# Mutating a minibinder against a dehydrogenase domain

The target is a dehydrogenase (DH) domain-containing protein from Actinomadura rubrisoli. Its site centres on a helix bearing Tyr25, Pro26, Leu27, Tyr29, Ala30, Asn33 and Arg37. Around this lie Pro22, His23, Val44, Ala46, Arg47, Asp90, Val92 and Ile93.

Target sequence: MGKGNEAGEAGMSERFDGSEHPHAYPLLYALGNALDRRGFTTSVGARAVTVARRGDVSLRTQTITCKPRPIDGDRLWFFDALGEPIAQADHVIDAAVIIAADLAPRDVATGGEL

Starting binder, a helical chain of 77 residues: SNLKDEKFFKELGETPEELVEPGLNIAENLKGQGMSEKELIKMMAGFVKELAKHIKDKEYVKELAKDAEKRLKKRLN

In silico complex, binder last:
């Protein structure tokens, strides 16, 4: 995968991409699948996946998008709702682990705050 | 044809057949990251089932799923 990333090639922004997601949907599906197996409810759409931990009364959610990252040769990355990079999209399992940790239940006052 | 079905694939800019190839590339990459062949077959079948929610012709869905599974097994071999 990723064999088509010719330097600066705009092929990844073909028809799909008009909106930054030229083949992003299958990656978003794979991420949602990995998160679903880890106890999250996911809703996979054409351009984003929305994630929440099952049974979490805080109702915290995360919205993940998938788009080329210019400083990384336009490789696809997953980004959080704030636009911060999470992981290269080829690393779906790593991304799922990071997202799951971010949405882990909060402990009392000493939870992993940061 | 169903207008809702057409809208979903139009939004993606690809047909169901065209979406299979990226899915296969992702599965092949995940095998290199240690996912088992059984898990990958299940994931790919689920991907086709997700697409199938937007496809009215169920015979076409069956053919798409058979094609995807055949191609996946060939890639994982």
């Amino acid at each position: 995968m990723g064999k088509g990333n010719e330097a600066g090639e705009a092929g990844m922004s073909e028809r799909f991409d008009g909106s930054e997601h030229p083949h992003a949907y299958p990656l978003l599906y794979a991420l949602g699948n990995a998160l679903d197996r880890r106890g999250f409810t996911t809703s996979v759409g054409a351009r984003a996946v929305t994630v929440a931990r099952r049974g979490d009364v805080s109702l915290r959610t995360q919205t993940i998008t998938c788009k080329p990252r210019p400083i990384d040769g336009d490789r696809l990355w997953f980004f959080d709702a704030l636009g911060e990079p999470i992981a290269q999209a080829d690393h779906v399992i790593d991304a799922a682990v990071i997202i799951a940790a971010d949405l882990a239940p909060r402990d009392v006052a000493t939870g992993g705050e940061l | 044809s169903n207008l809702k079905d057409e809208k979903f694939f139009k939004e993606l800019g690809e047909t169901p057949e065209e979406l299979v190839e990226p899915g296969l590339n992702i599965a092949e990459n995940l095998k290199g990251q240690g996912m088992s062949e059984k898990e990958l077959i299940k994931m790919m079948a689920g991907f086709v089932k997700e697409l199938a929610k937007h496809i009215k012709d169920k015979e076409y869905v069956k053919e798409l799923a058979k094609d995807a599974e055949k191609r996946l097994k060939k890639r994982l071999n």

All structures and binding outcomes here are computed, and none has been measured. Each candidate is compared with the parent sequence, the best design so far. Mutations always refer to the binder.

## Met35Ile/Gly46Ile

The binder's loop residue Met35 grazes target Arg37, and its Gly46, in helix 3, makes a backbone hydrogen bond to target Tyr29. Does this pair strengthen, weaken or preserve binding?

It weakens binding greatly, by this estimate, and no reliable pose emerges. Isoleucine may not fit where glycine lets the helix approach Tyr29.

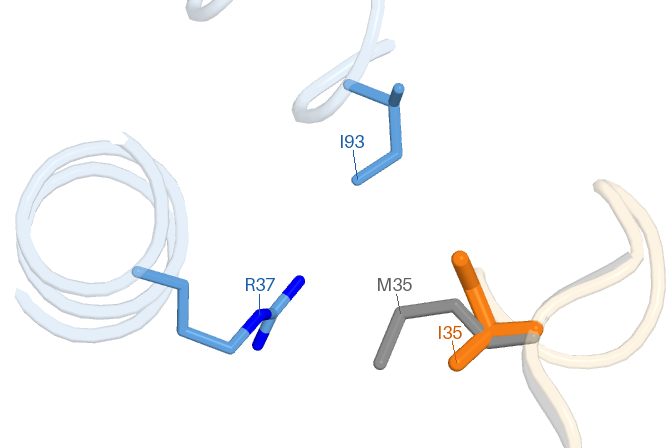
Met35Ile overlaid on the parent's pose near target Arg37 and Ile93, with the old side chain gray, the new one orange and target residues blue. The close-ups each come from a single predicted structure, whose polar contacts are dashed; the text goes by what most predictions agree on, which may be fewer bonds.

## Asn29Gly/Met43Val

Binder Asn29, in helix 2, brushes target Asp90, while binder Met43, in helix 3, rests against target Ala30 and Asn33. Are these mutations tolerated without loss of affinity?

No, predicted affinity falls sharply. The glycine holds no lasting contact, and the valine only skims target Tyr29 and Asn33. Valine probably lacks the reach, and glycine may loosen the helix.

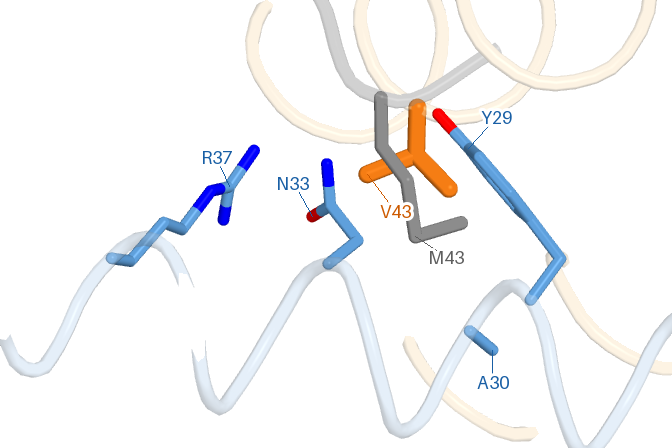
Met43Val with target Tyr29, Ala30, Asn33 and Arg37.

## Ile26Arg/Met43Leu

Binder Ile26, in helix 2, lies against target Pro26 and Leu27, and binder Met43 covers target Ala30 and Asn33. What outcome should we expect?

Binding is likely much impaired, with no dependable pose. Arginine would bring charge onto a nonpolar patch, though the branched leucine could also contribute.

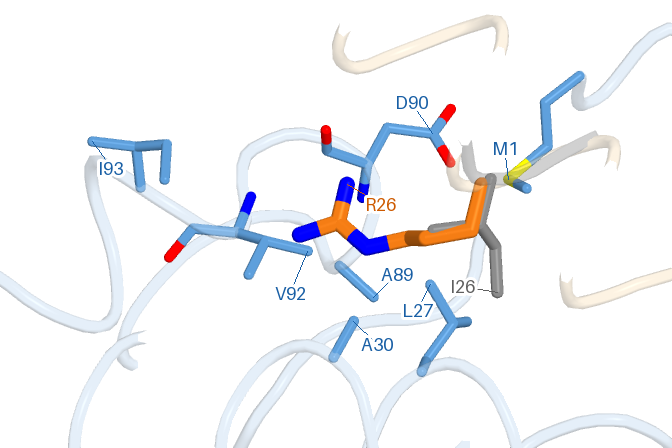
Ile26Arg overlaid on the parent's pose near target Leu27, Ala30 and Val92.

## Ile26Leu/Met43Trp

The same binder positions change, Ile26 over target Pro26 and Leu27, and Met43 over target Ala30 and Asn33. Does this candidate outperform the parent sequence?

No, it is predicted to fall far short, and its placement is uncertain. Leucine is a mild substitution, so the bulky tryptophan is the likelier problem.

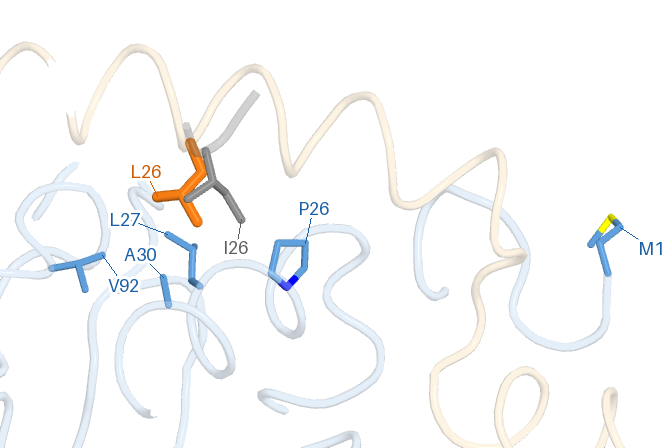
Ile26Leu with target Pro26, Leu27 and Ala30.

## Ile26Tyr/Gln33Leu

Binder Ile26 meets target Pro26 and Leu27. Further along helix 2, Gln33 hydrogen-bonds to the backbone of target Asp90. Will binding strengthen, weaken or hold?

It weakens markedly in the prediction, which finds no convincing pose. Tyrosine may be too large for the isoleucine's place, and leucine removes a polar group.

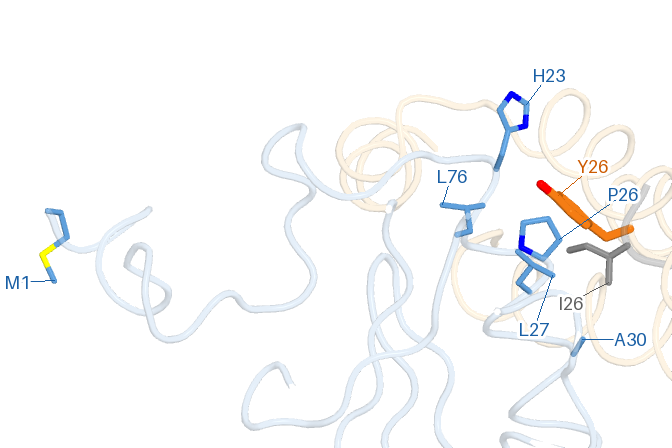
Ile26Tyr with target His23, Pro26 and Leu27.

## Gln33Asp/Leu51Met

Binder Gln33 bonds to the backbone of target Asp90, and binder Leu51, in helix 3, leans on target Tyr25. Can both change without costing affinity?

Yes, and predicted affinity even improves greatly. This candidate becomes the parent sequence.

Binder Asp33 merely grazes target Ile93, so the glutamine's bond appears dispensable. Binder Met51 stays on target Tyr25, and binder Glu50 now packs against and hydrogen-bonds to that ring, while binder Glu11 leaves target Ala46. Flexible methionine may let helix 3 settle around Tyr25, but neither mutation is tested alone.

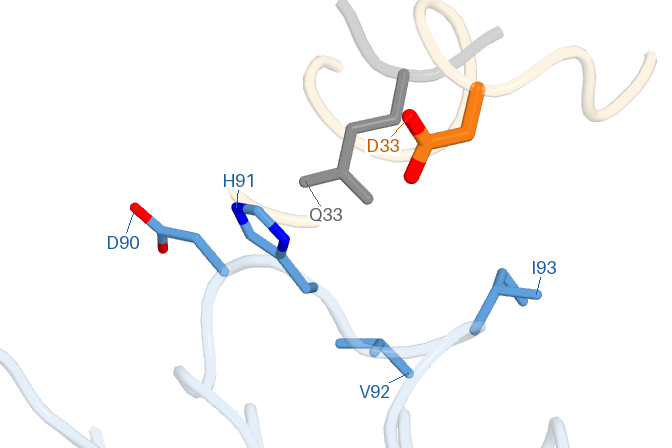
Gln33Asp with target Asp90, Val92 and Ile93.

## Leu12Phe/Glu14Ile

Binder Leu12, in helix 1, touches target Tyr25 and Ala46, and the binder's loop residue Glu14 rests on target Pro22. How should this candidate compare with the new parent?

It likely binds far less well. Both new side chains only brush target Pro22. A rigid phenyl ring seems unable to take leucine's place between Tyr25 and Ala46.

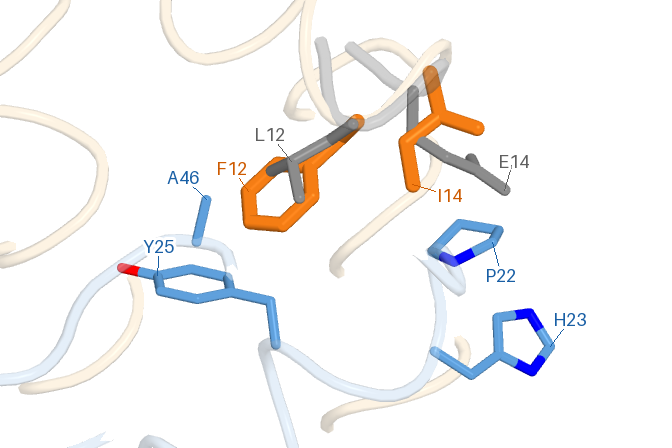
Leu12Phe/Glu14Ile with target Pro22, Tyr25 and Ala46.

## Leu30Pro/Asp33Gly

In helix 2, binder Leu30 covers target Val92 and Ile93, and binder Asp33 skims Ile93. Does this pair beat the parent sequence?

No, modelled binding is far poorer, without a trustworthy pose. Proline and glycine both disfavor helices, so this part of the binder may lose its shape.

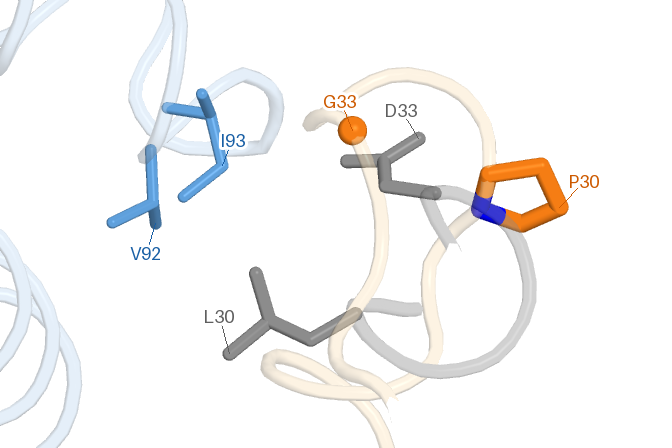
Leu30Pro/Asp33Gly overlaid on the parent's pose beside target Val92 and Ile93.

## Phe47Leu/Glu50Met

In helix 3, binder Phe47 nestles among target Tyr25, Pro26 and Tyr29. Binder Glu50 touches both tyrosines and hydrogen-bonds to Tyr25. Is binding strengthened, weakened or preserved?

It is severely weakened, by this estimate, and no clear pose is found. Losing the aromatic ring, the polar partner for Tyr25, or both could explain this.

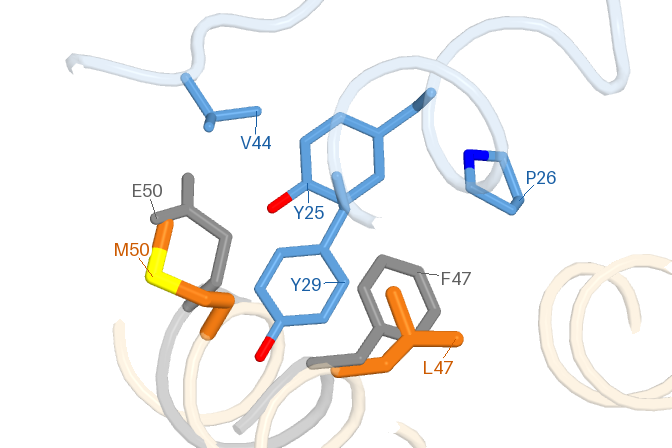
Phe47Leu/Glu50Met with target Tyr25, Pro26, Tyr29 and Val44.

## Gly23Phe/Glu50Asn

Binder Gly23, in helix 2, scarcely reaches target Pro26. Binder Glu50 lies against target Tyr25 and Tyr29, bonding to the former. Does affinity survive these mutations?

Yes, it is even predicted to improve, and both are carried forward. Binder Phe23 spreads over target Pro26, Tyr29 and Ala30, plausibly filling space that glycine leaves empty. Binder Asn50 keeps the Tyr25 hydrogen bond and the Tyr29 contact, suggesting that no charge is needed there.

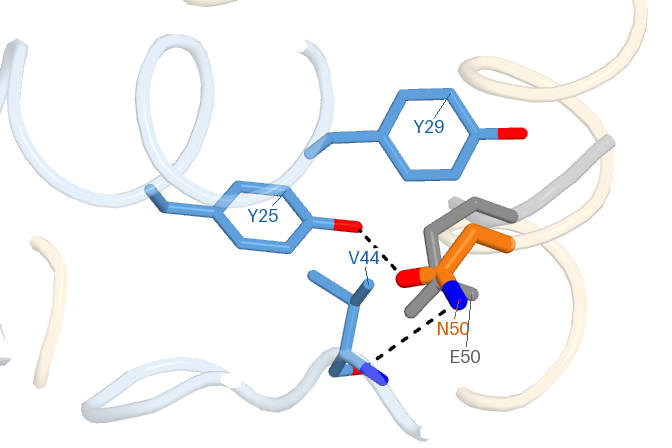
Glu50Asn with target Tyr25, Tyr29 and Val44.

## Glu11Gln/Met35Gln

Binder Glu11, in helix 1, forms a salt bridge with target Arg47, and binder Met35 brushes target Asn33 and Arg37. What is the expected outcome?

Binding is likely comparable, and the parent sequence stays. Binder Gln11 trades the salt bridge for packing on target Ala46, while binder Gln35 grazes target Arg37 and Ile93. These peripheral contacts seem to matter little.

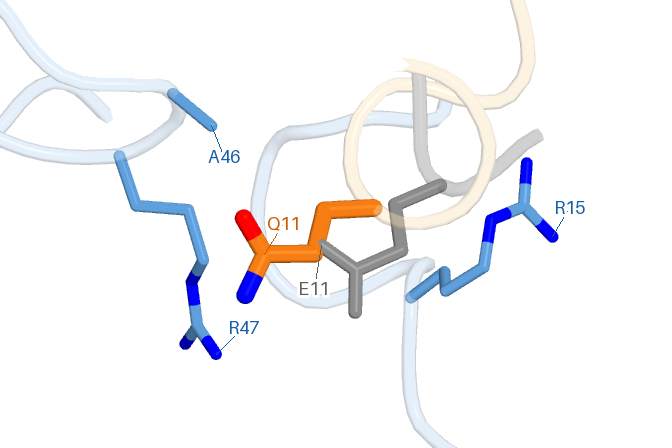
Glu11Gln with target Arg15, Ala46 and Arg47.

## Pro22Leu/Phe23Trp

Binder Pro22, in helix 2, sits against target His23 and Pro26, and binder Phe23 covers target Pro26, Tyr29 and Ala30. Does this candidate outdo its parent?

No, it does far worse in the prediction and has no secure pose. Tryptophan may overfill the space, or the helix may depend on proline's rigid geometry.

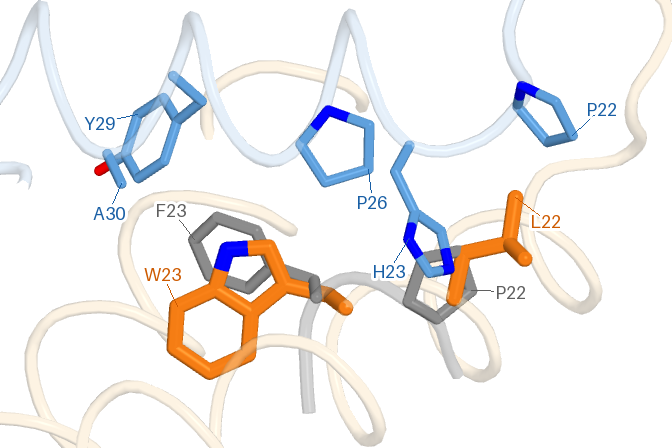
Pro22Leu/Phe23Trp with target His23, Pro26, Tyr29 and Ala30.

## Glu14Val/Phe47Asp

Binder Glu14 touches target Pro22, and binder Phe47 contacts target Tyr25, Pro26 and Tyr29. Would you expect stronger, weaker or unchanged binding?

Much weaker, by this estimate, with no credible pose. Burying a small charged group in place of a ring is probably costly, although the valine may share responsibility.

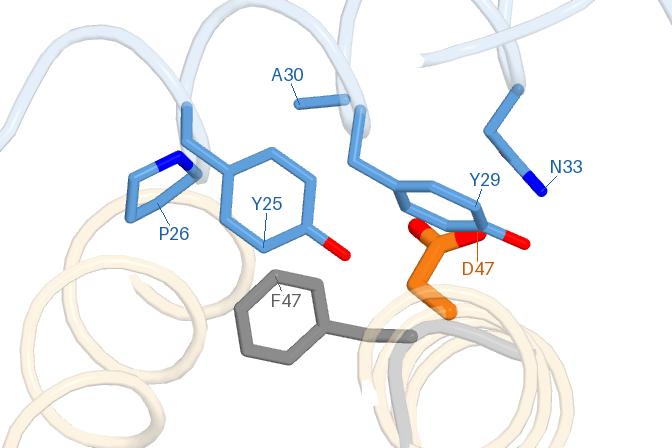
Phe47Asp overlaid on the parent's pose among target Tyr25, Pro26 and Tyr29.

## Phe23Met/Lys56Asp

Binder Phe23 lies across target Pro26, Tyr29 and Ala30, whereas the binder's loop residue Lys56 has no regular target partner. Is this pair tolerated?

Yes, computed affinity even rises, making this the parent sequence. Binder Met23 keeps target Pro26 and Tyr29, binder Met43 gains Tyr29, and binder Glu14 leaves target Pro22. The slimmer methionine may make room for Met43. Binder Asp56 stays clear of the target, so contacts cannot explain any part it plays.

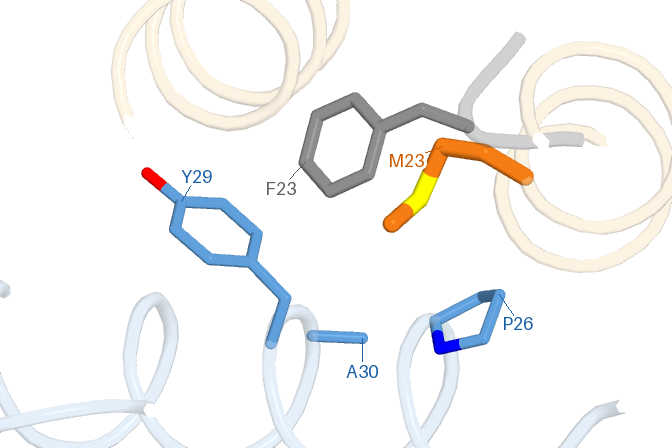
Phe23Met with target Pro26, Tyr29 and Ala30.

## Leu19Met/Asn50His

Binder Leu19, in helix 2, rests on target Tyr25 and Pro26. Binder Asn50 touches target Tyr29 and hydrogen-bonds to Tyr25 and the Val44 backbone. How should the candidate fare?

It likely binds about as well, and the parent is kept. Binder Met19 repeats leucine's contacts, while binder His50 retains both bonds and adds packing on target Tyr25 and Val44. Preserving the chemistry seems sufficient, and the extra contacts bring no evident gain.

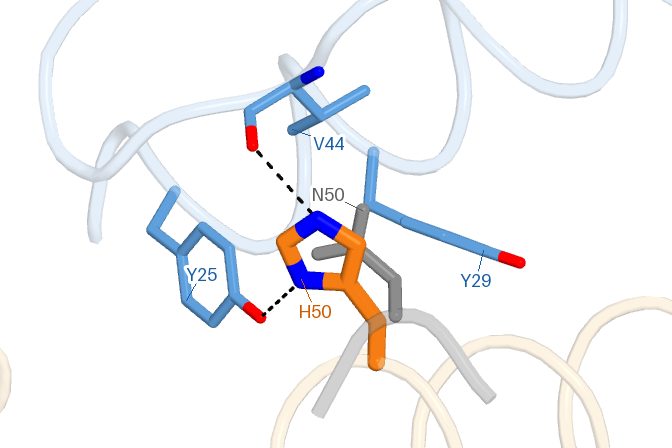
Asn50His with target Tyr25, Tyr29 and Val44.

## Glu18Asn/Met51Asn

Binder Glu18, in helix 2, makes no consistent target contact, and binder Met51 presses on target Tyr25. Does this pair outperform the parent sequence?

No, predicted binding is far worse. Binder Asn18 remains unengaged, while binder Asn51 still touches Tyr25 and even hydrogen-bonds to it. However, binder Leu12 loses target Ala46, and binder Asn50 loses its bond to target Val44. The new bond probably cannot replace nonpolar cover for the ring.

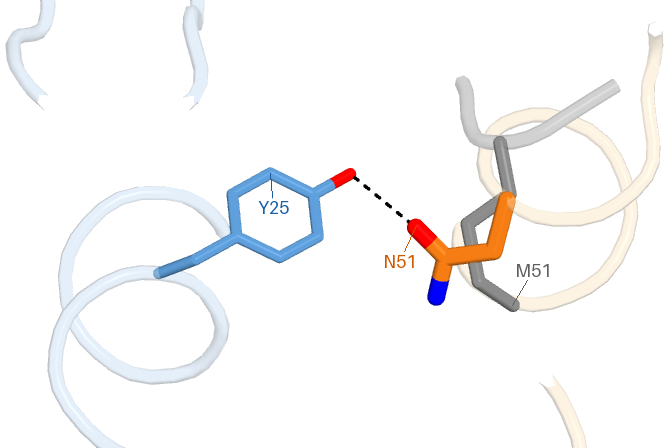
Met51Asn with target Tyr25.

## Leu12Met/Phe47Tyr

Binder Leu12 touches target Tyr25 and Ala46, and binder Phe47 sits among target Tyr25, Pro26 and Tyr29. Do these mutations strengthen, weaken or preserve binding?

They preserve it, by this estimate, so the parent stands. Binder Tyr47 keeps all three partners and adds a backbone hydrogen bond to target Tyr29. Binder Met12 holds only Tyr25, and binder Leu19 loses its packing. Retaining an aromatic ring at 47 plausibly keeps the core intact.

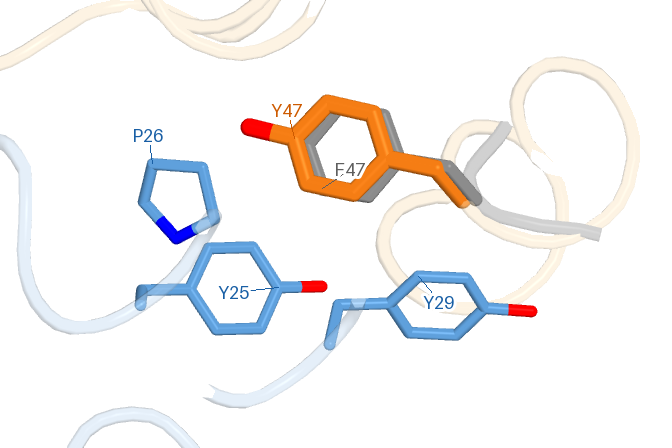
Phe47Tyr with target Tyr25, Pro26 and Tyr29.

## What this target wants from a binder

The best design carries Gly23Met/Gln33Asp/Glu50Asn/Leu51Met/Lys56Asp. It is predicted to bind far better than the start, through a confidently modelled interface.

Final binder: SNLKDEKFFKELGETPEELVEPMLNIAENLKGDGMSEKELIKMMAGFVKNMAKHIDDKEYVKELAKDAEKRLKKRLN

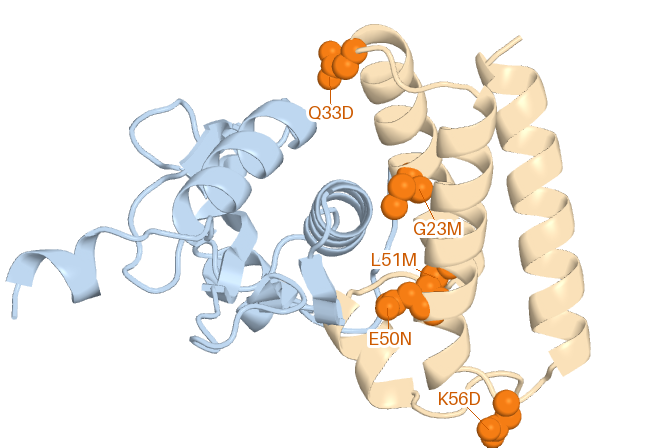
The final complex, with the target pale blue, the binder pale orange and side chains that differ from the start as orange spheres.

The predictions favor close, mostly nonpolar packing around target Tyr25, Pro26 and Tyr29. On the binder, that means an aromatic ring at 47, methionine at 23 and 51, leucine or methionine at 12 and 19, and a hydrogen-bonding side chain such as asparagine or histidine at 50. They also favor keeping binder Pro22, Ile26, Leu30, Met43 and Gly46, whereas binder positions 11 and 35 accept glutamine.

The poorly predicted candidates suggest avoiding charge at binder positions 26 and 47, a short polar residue at 51, oversized side chains at 12, 23, 43 and 46, and helix breakers within helix 2. Because every candidate changes two residues, these preferences for single positions remain inferences.